Student: The target is a BclA C-terminal domain-containing protein from Eubacteriales, possibly just one domain of it. Its site consists mostly of beta strands, with adjoining loops, and the binder is an 84-residue miniprotein.

Target sequence: MNTAVFTVNQPGIYYAAFHGTFAPVSNSAFPMGLSVYLQQNGAAVPGAGAQYTFQSASGMENLSFSQMIEITAVPAALQVTGSGGRFLYADVGLTIQRLGSAS

Starting binder: SYYEERGFREGEDGSLLPFAVVVDGVVVDYSVTFLEEKDGVNVYDIEFAYGDRSVTYRVETNDAEELERLIVEYAKKAVKELLA

Predicted starting complex, target first:
Amino acid sequence: MNTAVFTVNQPGIYYAAFHGTFAPVSNSAFPMGLSVYLQQNGAAVPGAGAQYTFQSASGMENLSFSQMIEITAVPAALQVTGSGGRFLYADVGLTIQRLGSAS
Amino acid sequence: SYYEERGFREGEDGSLLPFAVVVDGVVVDYSVTFLEEKDGVNVYDIEFAYGDRSVTYRVETNDAEELERLIVEYAKKAVKELLA
């Protein structure tokens, strides 16, 4: 079961929107930087991400980003990667809206 | 387990983030496939998973906010089926 993916089977121009809630693990070194970013078929989508730097173990932040993307090759697997230190996450989702055809 | 009871999971550098909905304290992972536009309407499959079981629902909508709402609504149905 692969539940970390939004698969798109039709080429087009899309609006992609991400949301999630994040916190540092309690034994992190601070400041602790966290980046979340969109991948299309394993390749980072330029400009599609959000960053936050936690200053203490008590931090909890909602992160979101949105991006217009062009999908020309299908199926396209859309996934979100977290990077930085160790982190906690909840309520993660990705929403896609097709805006039209790509040329 | 404080964070686990609130639906939090641990990730590390490079982790792919599963999409999930929390229904009555149960974390249910999901994935979405946009299958096609049929007669002017977008058709999606939404698959929900818990443990090694899964269930899939087909939905039709052109509105992203409606798709988000349908994911939440079908997550409630999926919990009943997957935990039965």

How are the binder's variants judged?

Tutor: Each is compared with the incumbent, the best design so far. All structures and binding effects here are predicted by a model, not measured in a laboratory.

Student: Take L17E. Binder loop residue Leu17 rests against target Phe22, Val80, Thr81, Phe87 and Tyr89, and its backbone pairs with Val80.

Tutor: The variant comes out far behind in the prediction, and the model cannot place it confidently. Pushing a charged carboxylate into this largely hydrophobic patch is probably costly.

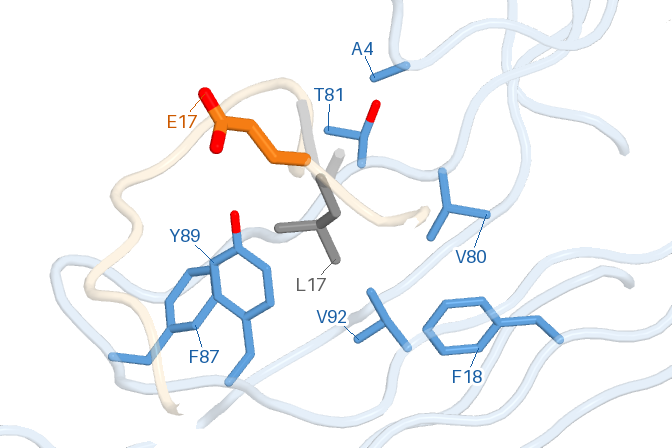
L17E near target Val80, Phe87 and Tyr89, with the old side chain gray, the new one orange and target residues blue. Dashes in these pictures mark polar contacts in a single prediction; the text goes by what most predictions agree on, which may be fewer bonds.

Student: What about F8I with G14D? In the binder's loop, Phe8 lies on target Thr21, Met60, Leu88, Tyr89 and Ala90, while Gly14 pairs its backbone with target Gly82.

Tutor: By the model, this variant is less likely to bind. Asp14 keeps the backbone bond, but Ile8 reaches only target Leu88. Losing the ring's broad coverage is a plausible cause, though the substitutions aren't separated.

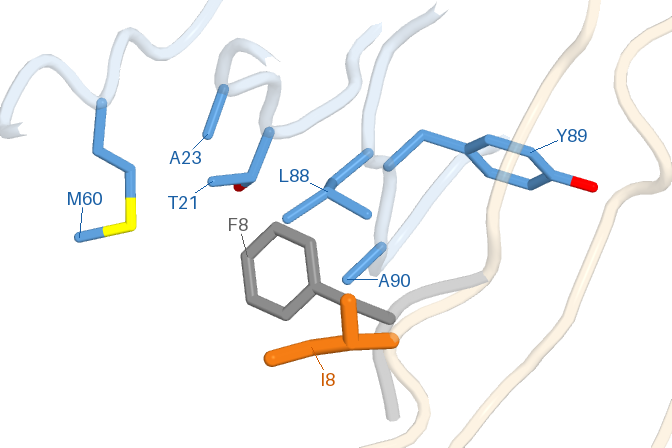
F8I beside target Thr21, Met60, Leu88 and Tyr89.

Student: And E37A? Glu37, on the binder's second strand, forms a salt bridge with target Arg98 and a backbone hydrogen bond to target Gln10.

Tutor: It falls behind in the prediction. Alanine keeps the backbone bond but has no charge to offer the arginine, which suggests that the salt bridge contributes.

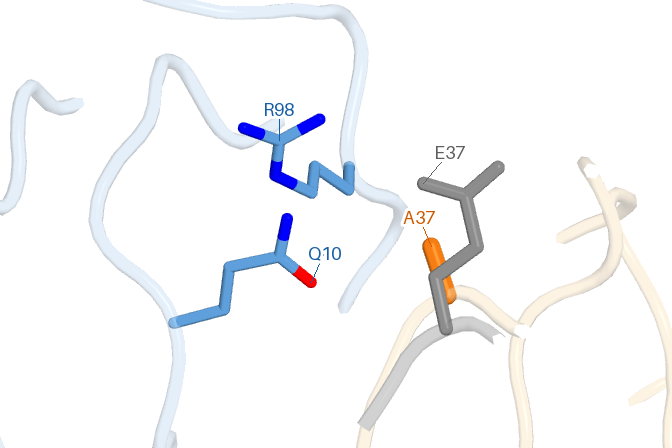
E37A with target Gln10 and Arg98.

Student: How does F19L fare? Binder loop residue Phe19 touches target Ala4, Val5, Phe6, Val92, Gly93 and Leu94, and pairs its backbone with target Thr3.

Tutor: The model rates it less likely to bind. Leucine loses target Ala4, Phe6 and the Thr3 bond. Though hydrophobic, it seems too small to span both stretches of the target.

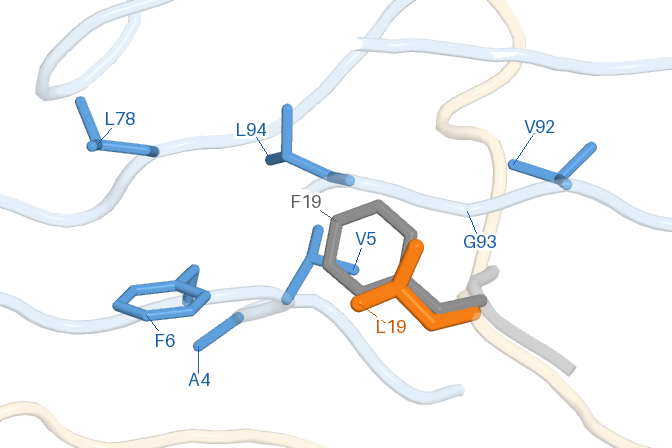
F19L among target Ala4, Phe6, Val92 and Leu94.

Student: Consider A20S. Ala20, on the binder's first strand, shares a backbone hydrogen bond with target Val92.

Tutor: This one comes out ahead in the prediction and becomes the incumbent. Serine keeps the same bond and adds no target contact, so the contacts leave the gain unexplained.

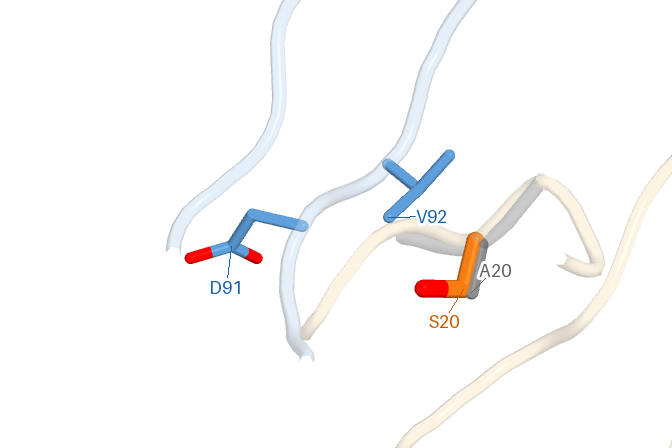
A20S next to target Asp91 and Val92.

Student: What happens with R9Y? Binder loop residue Arg9 leans on target Tyr89 and pairs with its backbone.

Tutor: The variant is far less likely to bind, by the model. Tyrosine preserves both interactions, so they don't account for the drop. Arginine's charge or flexibility might matter.

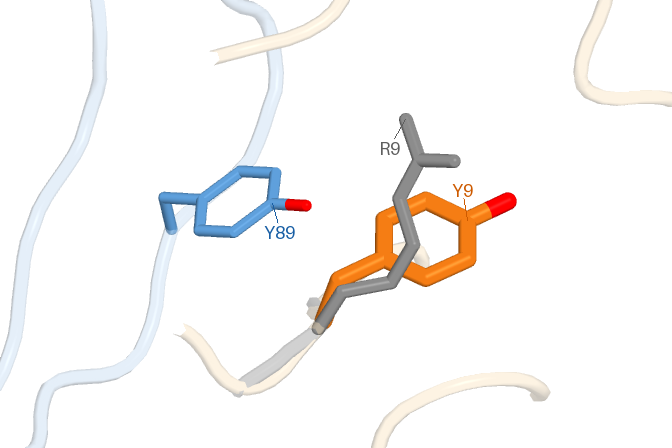
R9Y against target Tyr89.

Student: And F19A, at the binder ring that spans target Ala4 to Phe6 and Val92 to Leu94?

Tutor: It comes out behind in the prediction. Alanine touches only target Val5, and the backbone bond to target Thr3 goes. As with leucine, the likely problem is unfilled space.

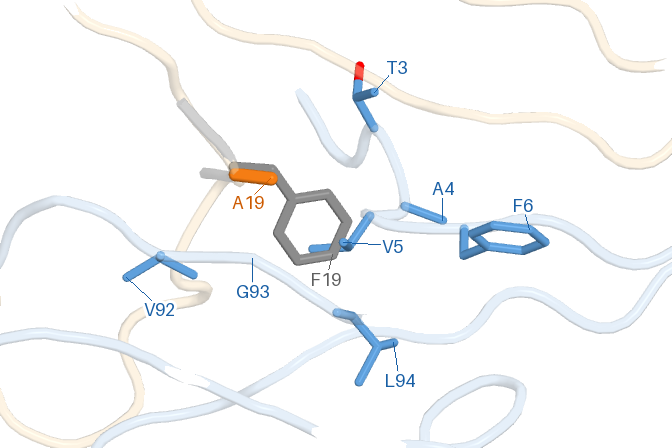
F19A facing target Val5, Phe6, Val92 and Leu94.

Student: Suppose we combine E12H and T33Y. Binder Glu12 only grazes target Gly82 and Gly85 to Phe87, while binder strand residue Thr33 sits against target Thr7.

Tutor: Together they land far behind in the prediction. Both new residues keep the old contacts, and binder Leu67 leaves target Phe6. That hardly explains so large a fall, and neither substitution can be singled out.

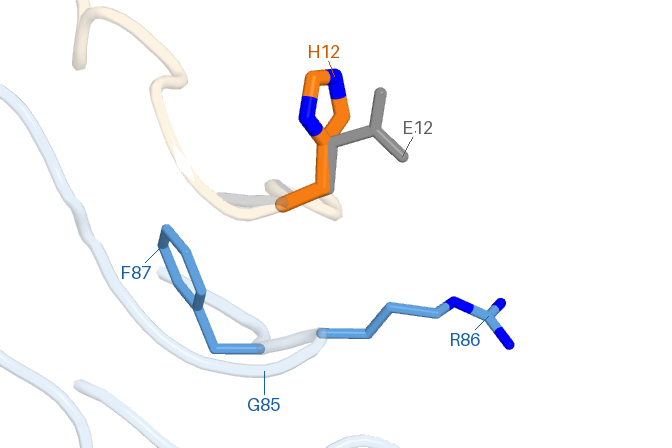
E12H near target Gly85, Arg86 and Phe87.

Student: What does L16P do? Binder loop residue Leu16 rests on target Gln79.

Tutor: The model finds it more likely to bind, so it joins A20S in the incumbent. Proline still touches target Gln79. Binder Leu17 trades packing on target Val80 for Val92, and binder Val22 gains a backbone bond to target Asp91, though binder Ser15 loses its bond to target Gly82. Proline restricts the backbone and may steady a favorable loop shape.

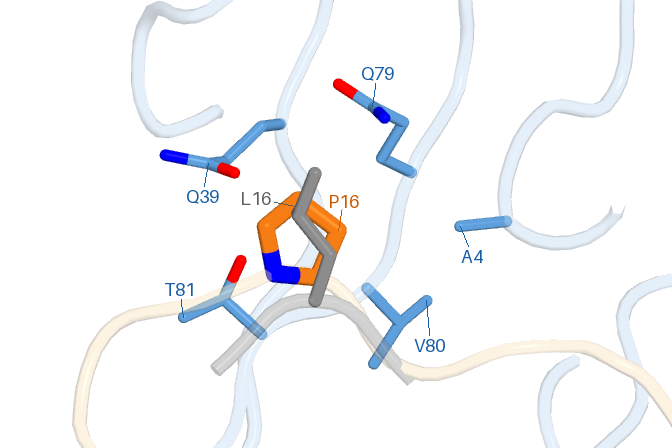
L16P beside target Gln79, Val80 and Thr81.

Student: Take V32N. Val32, on the binder's second strand, contacts target Phe6 and pairs its backbone with target Thr7.

Tutor: The prediction puts it behind. Asparagine keeps both interactions, but neighboring binder Ser31 loses its bonds to target Asn2 and Val5. Valine probably suits both the strand and the aromatic neighbor better than a polar amide does.

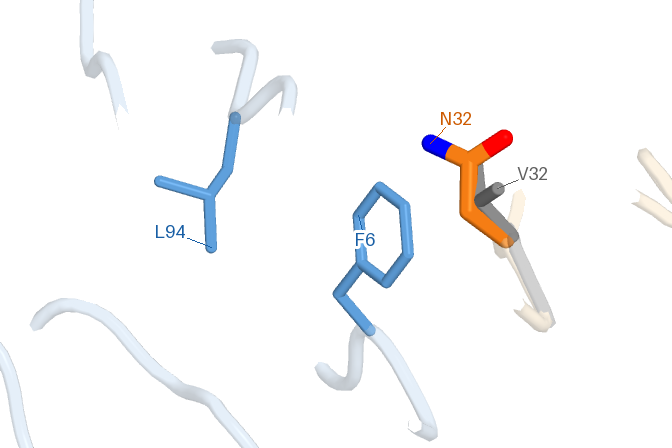
V32N near target Phe6 and Leu94.

Student: How about N42Q with F48Q, both on the binder's third strand? Asn42 just brushes target Gln97 and Arg98, and Phe48 scarcely reaches target Met1.

Tutor: The pair comes out ahead in the prediction, and both enter the incumbent. Gln42 lies against target Arg98 and hydrogen-bonds to its backbone, while Gln48 has no lasting target contact. Binder Leu67 also regains target Phe6. The extra reach at position 42 may help, but this variant cannot divide the credit.

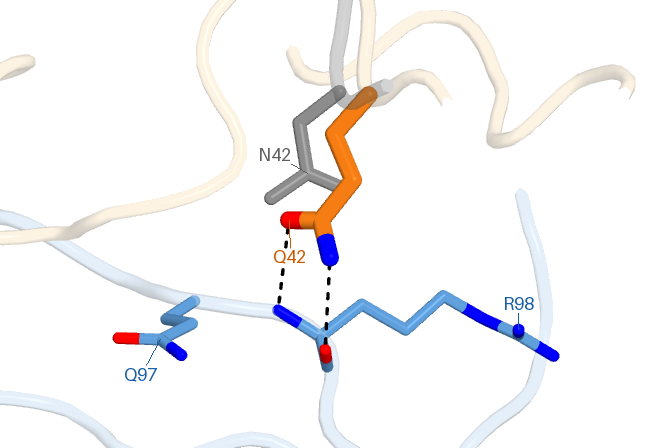
N42Q with target Gln97 and Arg98.

Student: And Y44W with E68S? Binder strand residue Tyr44 touches target Phe6 and Ile96 and hydrogen-bonds to the Ile96 backbone. Binder helix residue Glu68 contacts target His19 and Thr95, hydrogen-bonding to the histidine.

Tutor: By the model, binding becomes far less likely. Trp44 retains only target Phe6, and Ser68 hardly reaches target Thr95. Tryptophan lacks the hydroxyl and serine lacks the length, so either lost hydrogen bond could contribute.

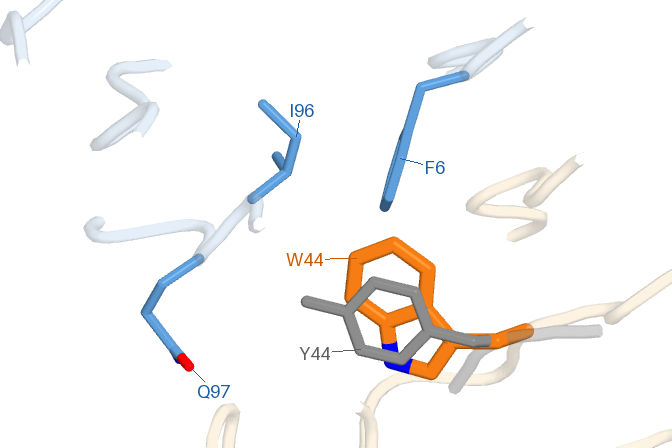
Y44W near target Phe6, Ile96 and Gln97.

Student: What of A64L? Ala64, in the binder's second helix, sits against target Tyr15, and its backbone bonds to target Gln97.

Tutor: It ends up far behind in the prediction. Leucine touches target Tyr15, Thr95, Ile96 and Gln97, but the backbone bond disappears, as does binder Glu68's bond to target His19. The bulk probably displaces the helix, so wider contact need not mean a better fit.

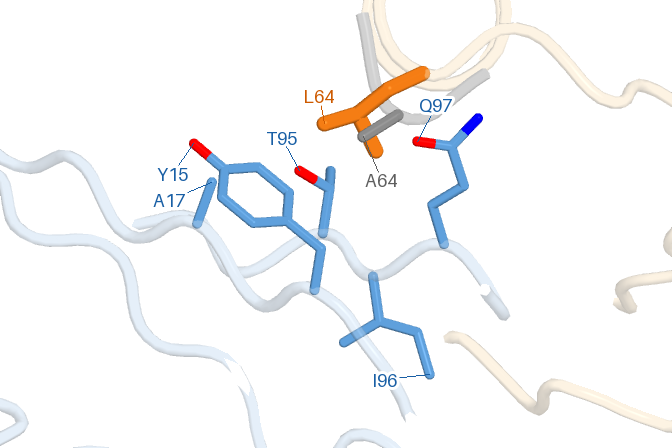
A64L against target Tyr15, Thr95, Ile96 and Gln97.

Student: Consider F8I with Q42K. Binder Phe8 covers target Thr21, Met60 and Leu88 to Ala90, and binder Gln42 bonds to the backbone of target Arg98.

Tutor: This variant is far less likely to bind, according to the model. Ile8 again holds only target Leu88. Lys42 touches target Arg98 without the hydrogen bond and brings like charges together. Both changes could hurt, in unknown shares.

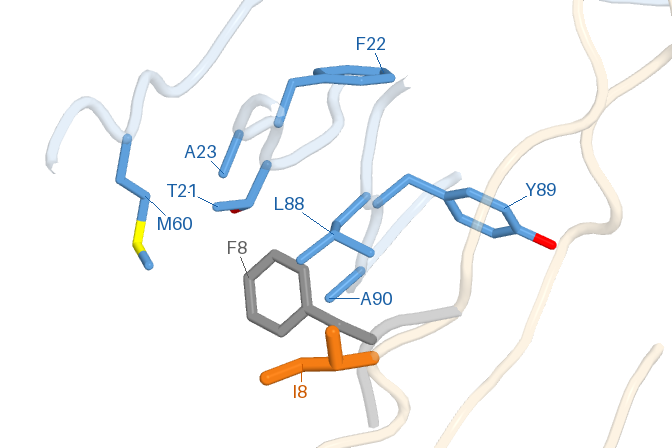
F8I among target Thr21, Met60, Leu88 and Ala90.

Student: What about D29R with T33I? On the binder's second strand, Asp29 contacts target Thr3, and Thr33 contacts target Thr7.

Tutor: The prediction places them far behind. Arg29 only skims target Met1 and Asn2, and Ile33 barely meets target Thr7. Small polar residues may fit this stretch better, though neither substitution is tested alone.

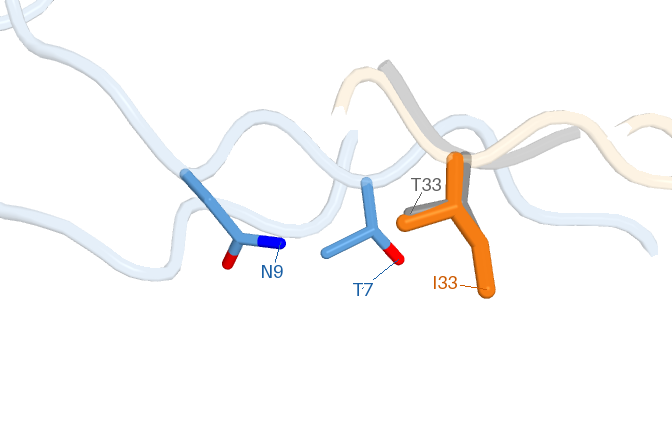
T33I beside target Thr7 and Asn9.

Student: And Q42T, where the binder's glutamine rests on target Arg98 and bonds to its backbone?

Tutor: It is less likely to bind, by the model. Threonine keeps no stable target contact. With this position changed alone, the result supports the idea that glutamine's long, neutral side chain is useful here.

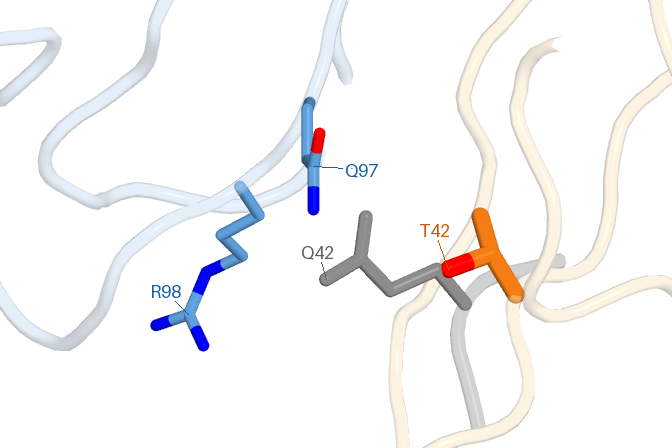
Q42T near target Gln97 and Arg98.

Student: Take Y30E with L35Y, both on the binder's second strand. Tyr30 lightly touches target Thr3 and Val92 to Leu94, and Leu35 grazes target Asn9 and Gln10.

Tutor: The variant comes out far behind in the prediction, with no reliable placement on the target. Such faint original contacts explain little. A charge near hydrophobic residues, or a disturbed binder sheet, might be responsible.

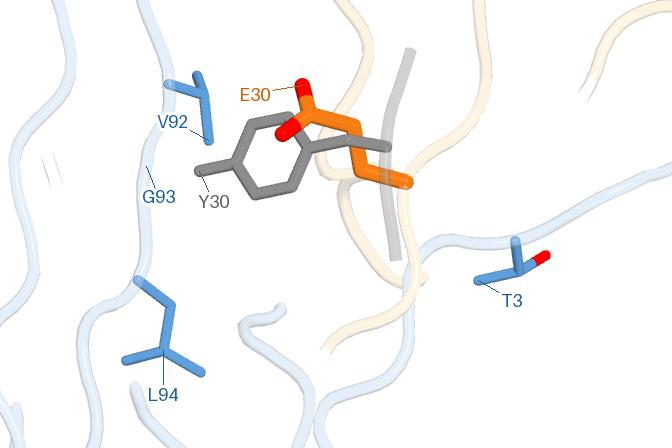
Y30E near target Thr3, Val92, Gly93 and Leu94.

Student: How do A49H and A64Q fare? Binder strand residue Ala49 touches target Met1. Binder Ala64 meets target Tyr15 and makes a backbone bond to target Gln97.

Tutor: The model makes this pair less likely to bind. His49 adds target Thr3. Gln64 touches target Gln97 and bonds to the Ile96 backbone, but gives up both of alanine's interactions. That fits a preference for a small residue at 64, though His49 may share the blame.

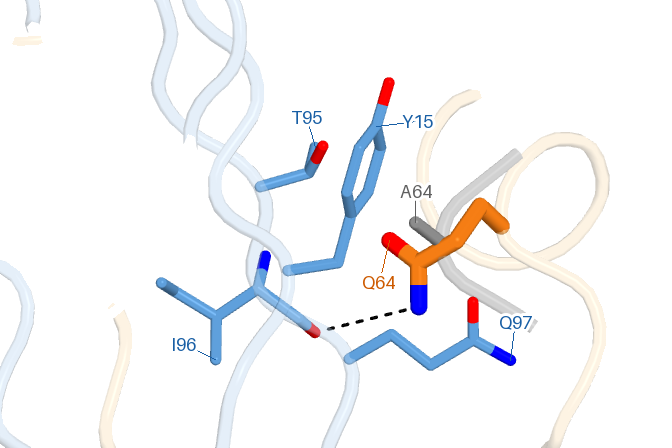
A64Q with target Tyr15, Ile96 and Gln97.

Student: And L17I with E36L? Binder Leu17 nestles against target Phe22, Phe87, Tyr89 and Val92 and pairs with the Val80 backbone. Binder Glu36 barely reaches target Gln10.

Tutor: They fall far behind in the prediction. Ile17 keeps those contacts and adds target Thr81, while Leu36 stays marginal. The contacts offer no clear explanation. Isoleucine's branching near the backbone or the lost charge at 36 could matter.

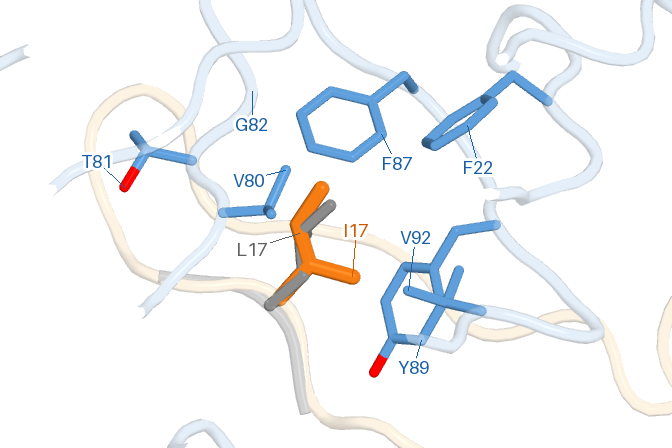
L17I among target Phe22, Thr81, Phe87 and Tyr89.

Student: Which design is best overall?

Tutor: The incumbent carrying L16P, A20S, N42Q and F48Q, which comes out far ahead of the starting design in the prediction.

Final binder: SYYEERGFREGEDGSPLPFSVVVDGVVVDYSVTFLEEKDGVQVYDIEQAYGDRSVTYRVETNDAEELERLIVEYAKKAVKELLA

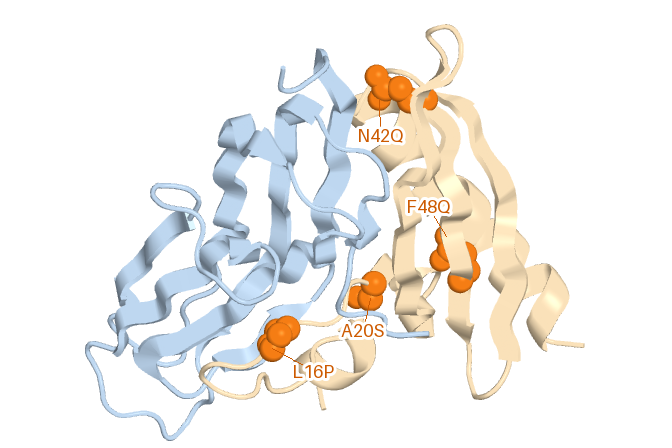
The final complex, with the target pale blue, the binder pale orange and the side chains that differ from the start as orange spheres.

Student: So what does this target want from a binder?

Tutor: The predictions favor backbone pairing along its strands, supported by well-fitted hydrophobic side chains. Binder Leu17 sits by target Phe22, Phe87 and Tyr89, Phe19 spans target Phe6 and Leu94, and Val32 meets target Phe6. A ring at binder position 8, over target Met60 and Leu88, also looks useful, though it was only changed in pairs.

Around target Arg98, the model prefers an acidic residue at binder position 37 and glutamine at 42. Elsewhere on the binder it favors arginine at 9, proline at 16, serine at 20 and small alanine at 64. The hydrogen bonds from binder Tyr44 and Glu68 seem worth keeping, on joint evidence only.

The predictions argue against a negative charge at binder position 17, a smaller side chain at 19, a polar one at 32 and added bulk at 64, even when that bulk touches more of the target.